A phenylalanine on a target helix, with acidic and basic side chains nearby, was the most distinctive residue of the binding site in this run. The target was a UspA domain-containing protein from Rhodocyclales. Every structure, and every gain, loss or tie described here, was a computed estimate rather than a measurement.

Target sequence: MCQATDNRGNHMLNSPATENLSSDTESHPLRLLIPVDATDATSHAIDYAIRRAQAGSAVKVSLLYVIEPVNSWEVLKFRTRQEIGEHFQQRSEIFLDEAAKALAAAGIASQRHCRQDETVHGILAFAEEHACDEIVVPETKSCSIFSCGLASKLAKESPGIPVVQIREDGRPLH

Starting binder, a 73-residue minibinder: MSELERLKERVVAKYRAKGYKFRAAFINHLFSLLIALKEAGDPDNEGFIEFIIQELSEALEPEDLEEFYRIVN

The predicted pose of the binder on its target:
């Protein structure tokens, strides 16, 4: 969850502060959105967050697992939708927990989120709603069973939020 | 301990040792669910059991598949 801050300035205060003006980027955390899936390619996006924090950014991560509607599984039409929905709900907790543990081991704050949506829409809507600064995904050649081509689709459809594609070593593609 | 539980422990430990933390966590969950469903013996779960077997088949490395199918068939 991106943090909302209620900063009320006192009007009519005239407080001269003696100042070394601190710089710039530490006034706001860098808010990264990392979509999580069932692949170890997620760890590449986590490595990027670690690299940004090591480079001096105050990093906060939103971890998002998107559960697609059951109609995406119509090939399995002899399974009940409730059983499949419960399975994916439990699965989301497992993958979100693995990602959160990795970030915590590196001292990076994170919040876990789960949404029912179409994957591309869910990611972009979340990023907008939470004022995320970057959407971080593995590059397309690292695709999972459920996310092949995800980075390309996000980059094409993003309304201005940067989509950062991450190589296997945790470095951005560009 | 059942054959299925022994296979679970061996495969999960192997994948963790290879650094496949997400895959190992997934496989551990799927095996645990499959074991519980089979022990319950409820015929209404037969379709769900088949779905979980298919997901495990896709997540396991080929070297583990022959033993897995022998145990679950």
């Amino acid at each position: 969850m991106c943090q909302a801050t209620d900063n009320r300035g006192n009007h009519m205060l005239n407080s001269p502060a003696t100042e070394n003006l601190s710089s710039d980027t530490e006034s706001h955390p860098l808010r990264l959105l990392i979509p999580v899936d069932a692949t170890d390619a997620t760890s590449h996006a986590i490595d990027y967050a670690i690299r940004r924090a090591q480079a001096g950014s105050a990093v906060k991560v939103s971890l998002l697992y998107v559960i697609e509607p059951v109609n995406s599984w119509e090939v399995l039409k002899f399974r009940t939708r409730q059983e499949i929905g419960e399975h994916f709900q439990q699965r989301s907790e497992i993958f979100l927990d693995e990602a959160a543990k990795a970030l915590a081991a590196a001292g990076i704050a994170s919040q876990r989120h789960c949404r029912q949506d179409e994957t591309v829409h869910g990611i972009l809507a979340f990023a907008e709603e939470h004022a995320c600064d970057e959407i971080v995904v593995p590059e397309t050649k690292s695709c999972s069973i459920f996310s092949c081509g995800l980075a390309s689709k996000l980059a094409k459809e993003s309304p201005g939020i940067p989509v950062v594609q991450i190589r296997e070593d945790g470095r951005p593609l560009h | 301990m059942s054959e299925l539980e022994r296979l679970k422990e061996r495969v999960v430990a192997k994948y963790r040792a290879k650094g496949y933390k997400f895959r190992a966590a997934f496989i551990n969950h799927l095996f645990s669910l499959l074991i519980a469903l089979k022990e319950a013996g409820d015929p209404d779960n037969e379709g769900f059991i088949e779905f979980i077997i298919q997901e495990l088949s896709e997540a396991l490395e080929p070297e583990d598949l022959e033993e897995f199918y022998r145990i679950v068939n």

That phenylalanine was the target's F95. From the binder's second helix, F22 lay between F95, E98 and A99 on one side and D40 and T42 on the other, while the backbone of residues 21 to 23 hydrogen-bonded to D40. The binder's F26 met R91 and F95, and its third helix reached the target's E83, H87 and R91. All mutations below were made in the binder.

Against the starting design, F22M with A25V likely lost on binding by a wide margin. F22 had filled the space beside the target's F95, and A25 had rested on E98. The candidate had no reliable pose, so neither the flexible methionine nor the branched valine could be singled out.

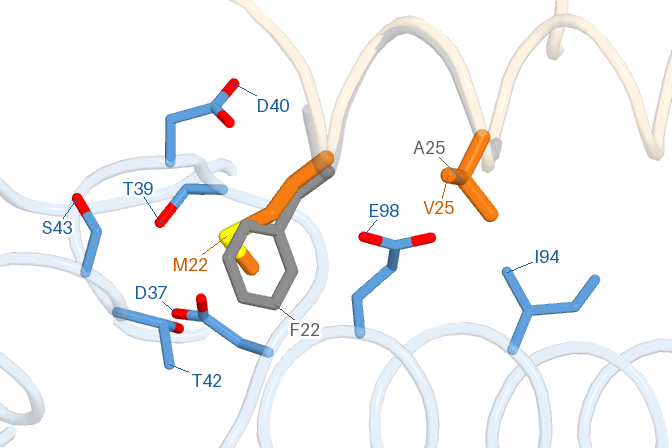
F22M and A25V, laid onto the earlier pose near the target's D40, T42 and E98, with old side chains gray, new ones orange and target residues blue. Dashes in these pictures mark polar contacts in a single prediction; the text counts only contacts that most of the models share.

Introducing K8R and N45S raised the predicted affinity, and this candidate became the running best. Position 8, on the first helix, had no stable contact either way. In the loop before the third helix, N45 had only grazed the target's E83, whereas serine hydrogen-bonded to it, and the neighboring D42 and D44 gained salt bridges to the target's R79. The binder's Y20 also settled against D40. A better-seated loop seemed the likelier cause, though the mutations were not separated.

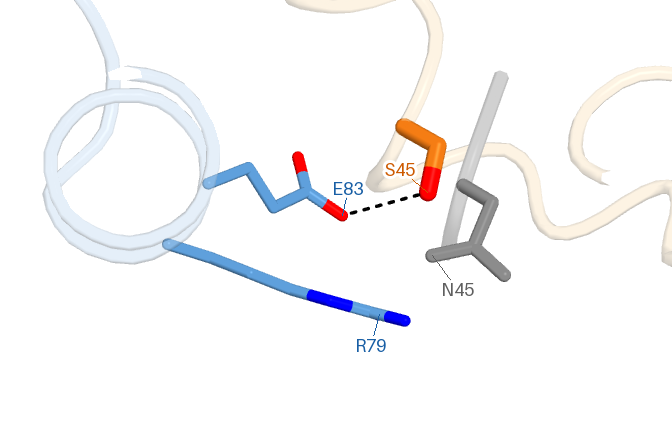
N45S beside the target's R79 and E83.

A25L and F31L, placed in the running best, shifted predicted binding very favorably, and both were kept. Alanine had reached only the target's E98, while leucine extended to F95 as well. Position 31 stayed out of the interface. Covering more of the target's aromatic ring plausibly drove the gain, although a contribution from F31L could not be excluded.

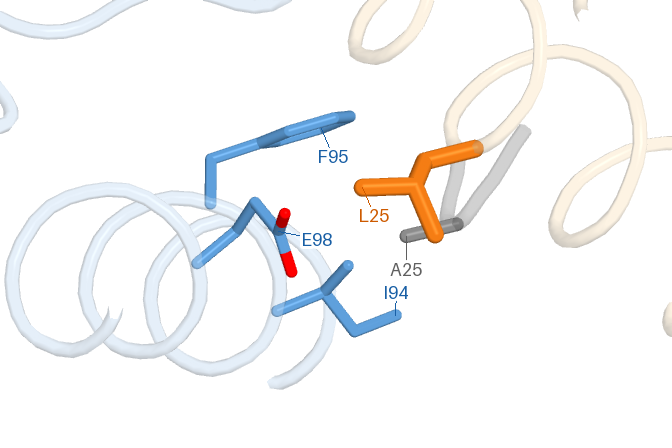
A25L with the target's I94, F95 and E98.

F51Y was a probable wash for binding and was not kept. On the third helix, phenylalanine had lain against the target's I84 and F88; tyrosine held on to F88 and exchanged I84 for W73. This hydrophobic patch apparently accepted either ring.

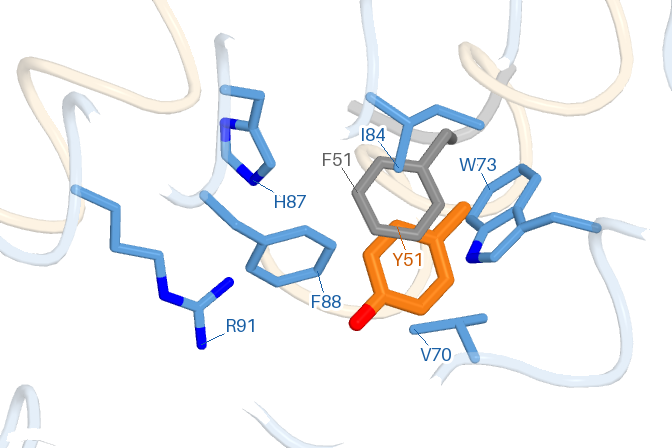
F51Y among the target's W73, I84 and F88.

L33I likely tied with the running best, which stayed as it was. Both isomers only brushed the target's H87 from the second helix, so moving the branch point had little to alter.

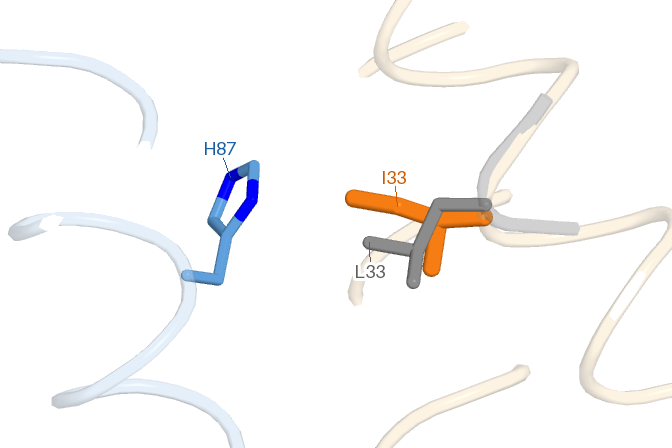
L33I near the target's H87.

Introducing F22N and S45N sharply lowered the predicted affinity. The pair replaced the ring beside the target's F95 with a small amide and removed the serine that by now hydrogen-bonded to both R79 and E83. No dependable pose emerged. Since earlier designs had docked with N45, I suspected the loss of the ring more.

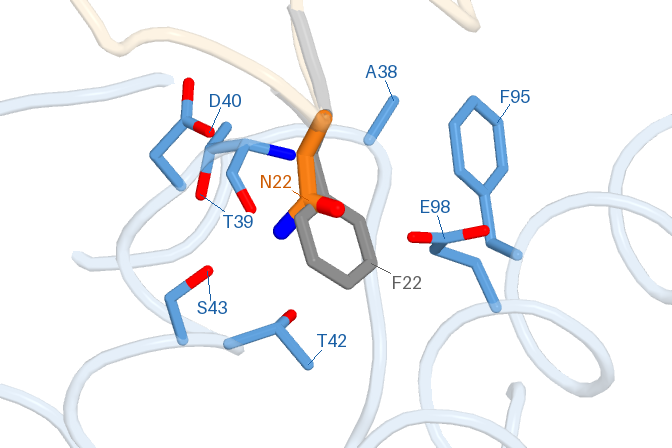
F22N, laid onto the earlier pose, with the target's D40, T42, F95 and E98.

K21P and F48K together shifted predicted binding unfavorably. K21 had made a salt bridge to the target's E98 and a backbone hydrogen bond to D40; proline, lacking both the charge and an amide hydrogen, made neither. F48 had covered the target's E83, I84 and H87, whereas lysine met K77 and F78 instead, and the binder's S45 lost its hydrogen bonds. Either mutation could have been costly.

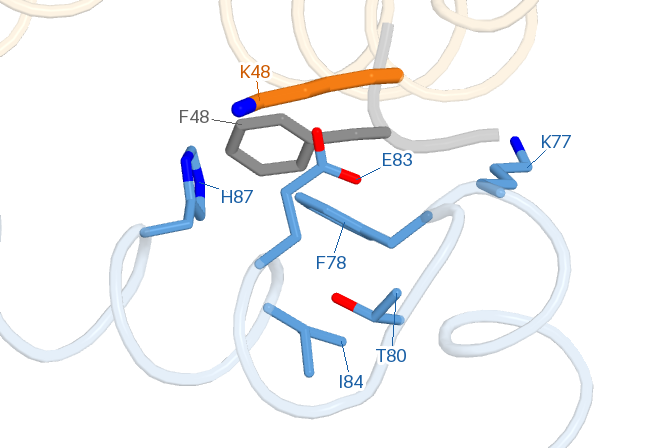
F48K with the target's K77, F78, E83, I84 and H87.

F22L with D42E was a probable impairment of binding, and a large one. The binder adopted a different pose, with leucine merely skimming the target's I94 and D97. The longer glutamate in the loop did not retain the salt bridge that D42 had made to the target's R79.

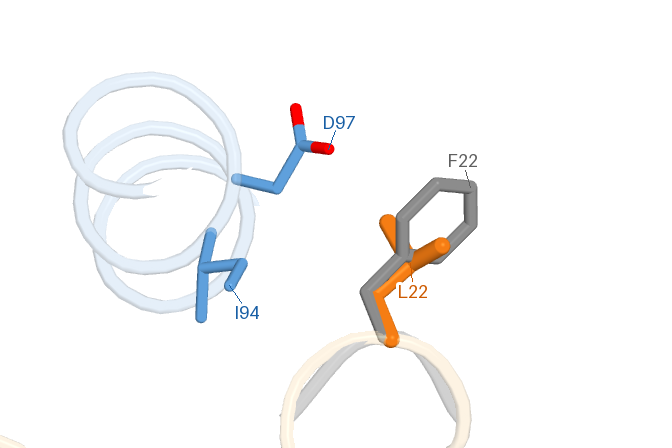
F22L, with the old binder laid onto the new pose, near the target's I94 and D97.

Against the running best, D42W likely tied on binding and was dropped. Tryptophan gave up the salt bridge to the target's R79 and found no lasting partner. That bridge therefore looked dispensable, which pointed to F22L as the main trouble in the previous candidate.

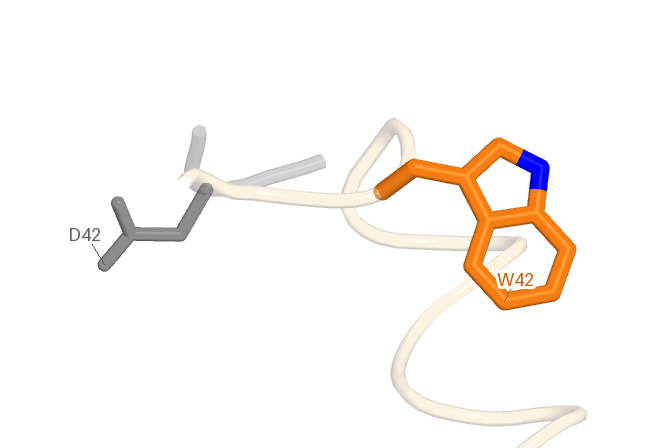
D42W, with the old binder laid onto the new pose and no target residue close enough to draw.

Introducing H29F raised the predicted affinity, giving a new running best. From the second helix, histidine had touched only the target's I94, but phenylalanine spread across H87, Q90, R91 and I94. The nonpolar ring probably suited the carbon-rich stems of those side chains, enough to outweigh the lost hydrogen bond between the binder's E55 and H87.

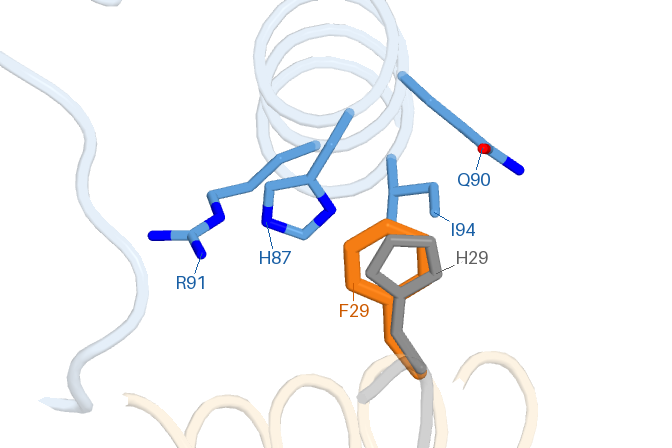
H29F against the target's H87, Q90, R91 and I94.

Y20H and F51L, placed in the running best, shifted predicted binding very unfavorably. In the loop before the second helix, histidine stayed against the target's D40, as tyrosine had, and added a hydrogen bond. Leucine, however, left the target's I84 and F88 and scarcely reached V75, while the binder's D44 lost R79. Given the tolerance for tyrosine, position 51 seemed to need a ring, though Y20H may have shared the blame.

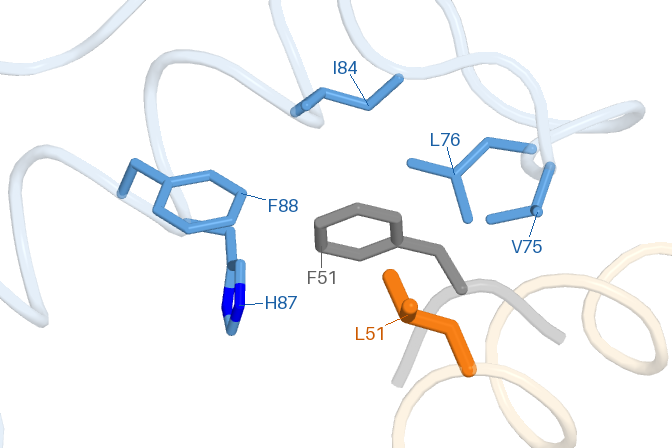
F51L with the target's V75, I84 and F88.

F26H alone probably impaired binding severely. Phenylalanine had sat against the target's A38, R91 and F95. Histidine hydrogen-bonded to H87 and R91 in a changed pose, without A38 or F95. The new polar bonds apparently could not replace that hydrophobic packing.

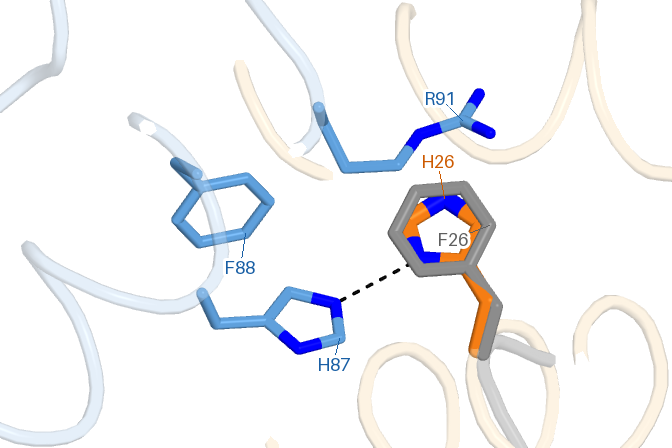
F26H, with the old binder laid onto the new pose, near the target's H87 and R91.

Against the running best, L25V with I52Y likely lost heavily on binding. Leucine had by now spanned the target's I94, F95 and E98, but the shorter valine kept only F95. Nearby, the binder's K21 lost E98 and F22 lost F95. On the third helix, tyrosine preserved isoleucine's contact with the target's H87 and added a hydrogen bond. The loosening around F95 suggested valine was responsible, without proving it.

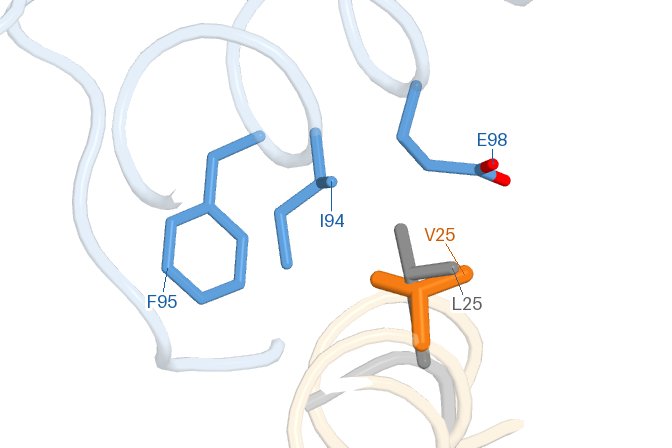
L25V with the target's I94, F95 and E98.

Introducing L33T and A36S raised the predicted affinity, and both were carried forward. L33 had only grazed the target's H87, A36 had no regular partner, and neither polar replacement on the second helix held a contact. Elsewhere, the binder's F22 gained A38 and F51 gained H87, while other contacts slipped. These shifts did not clearly explain the improvement.

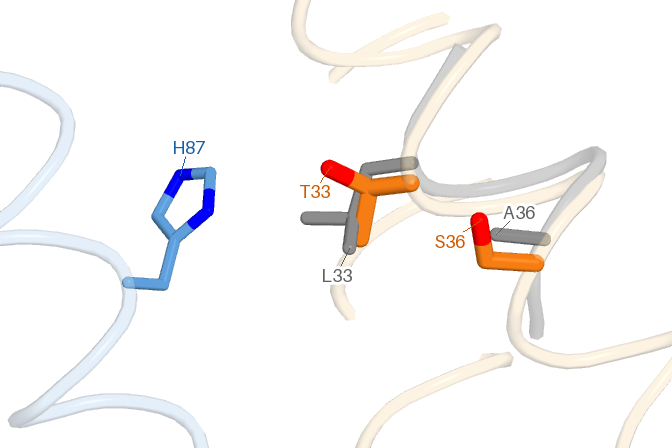
L33T and A36S, with the target's H87.

F22L and E55R, placed in the running best, made predicted binding much worse. The ring beside the target's F95 was gone again, and arginine put a positive charge where E55 had paired with the target's R91. No convincing pose remained, and either change might have been enough.

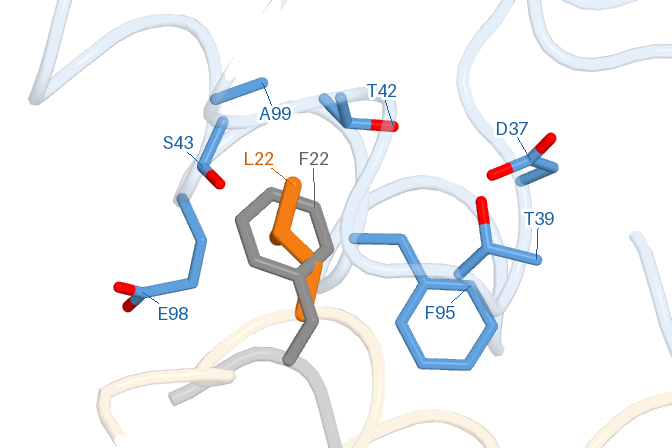
F22L with the target's T39, T42, F95, E98 and A99.

E55D was a probable impairment of binding and was not kept. Aspartate preserved the salt bridge to the target's R91, but the binder's F22 lost A38, L25 traded F95 for I94, and S45 lost its hydrogen bond to R79. The shorter side chain may have maintained its bridge by pulling the binder slightly out of place.

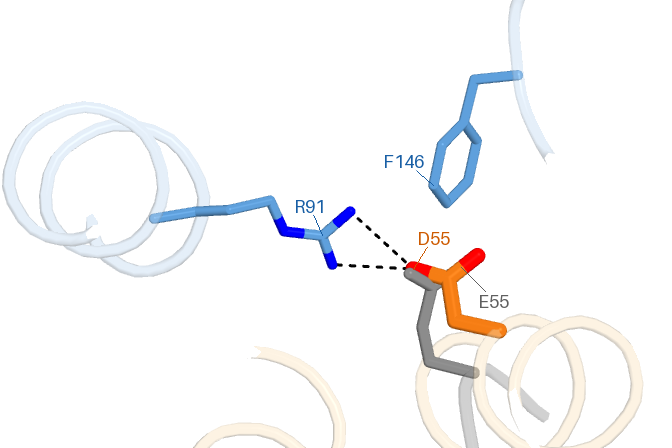
E55D with the target's R91 and F146.

The best design overall carried K8R, A25L, H29F, F31L, L33T, A36S and N45S. It had a confidently modelled interface and was predicted to bind far better than the start.

Final binder: MSELERLRERVVAKYRAKGYKFRALFINFLLSTLISLKEAGDPDSEGFIEFIIQELSEALEPEDLEEFYRIVN

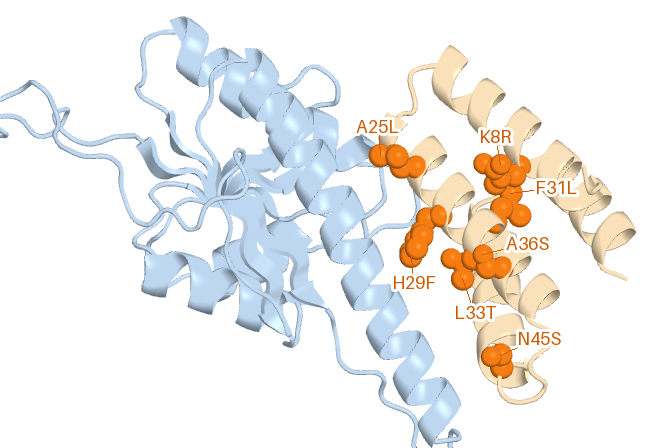
The final complex, with the target pale blue, the binder pale orange and the side chains that differ from the start as orange spheres.

For this target, the predictions favored a hydrophobic face on the binder's second helix: phenylalanines at 22 and 26 and leucine at 25 around the target's F95, with another phenylalanine at 29 over H87 to I94. On the third helix they favored rings at 48 and 51 against the target's I84, H87 and F88, and a full-length glutamate at 55 for R91. At the edges, the preferred designs had lysine at 21 for the target's E98, backbone hydrogen bonds to D40, and serine at 45 for R79 and E83, while positions 33 and 42 tolerated change. The predictions argued against shrinking the central hydrophobic side chains or making them polar, even for an extra hydrogen bond, and above all against replacing F22, although it was only ever mutated alongside another residue.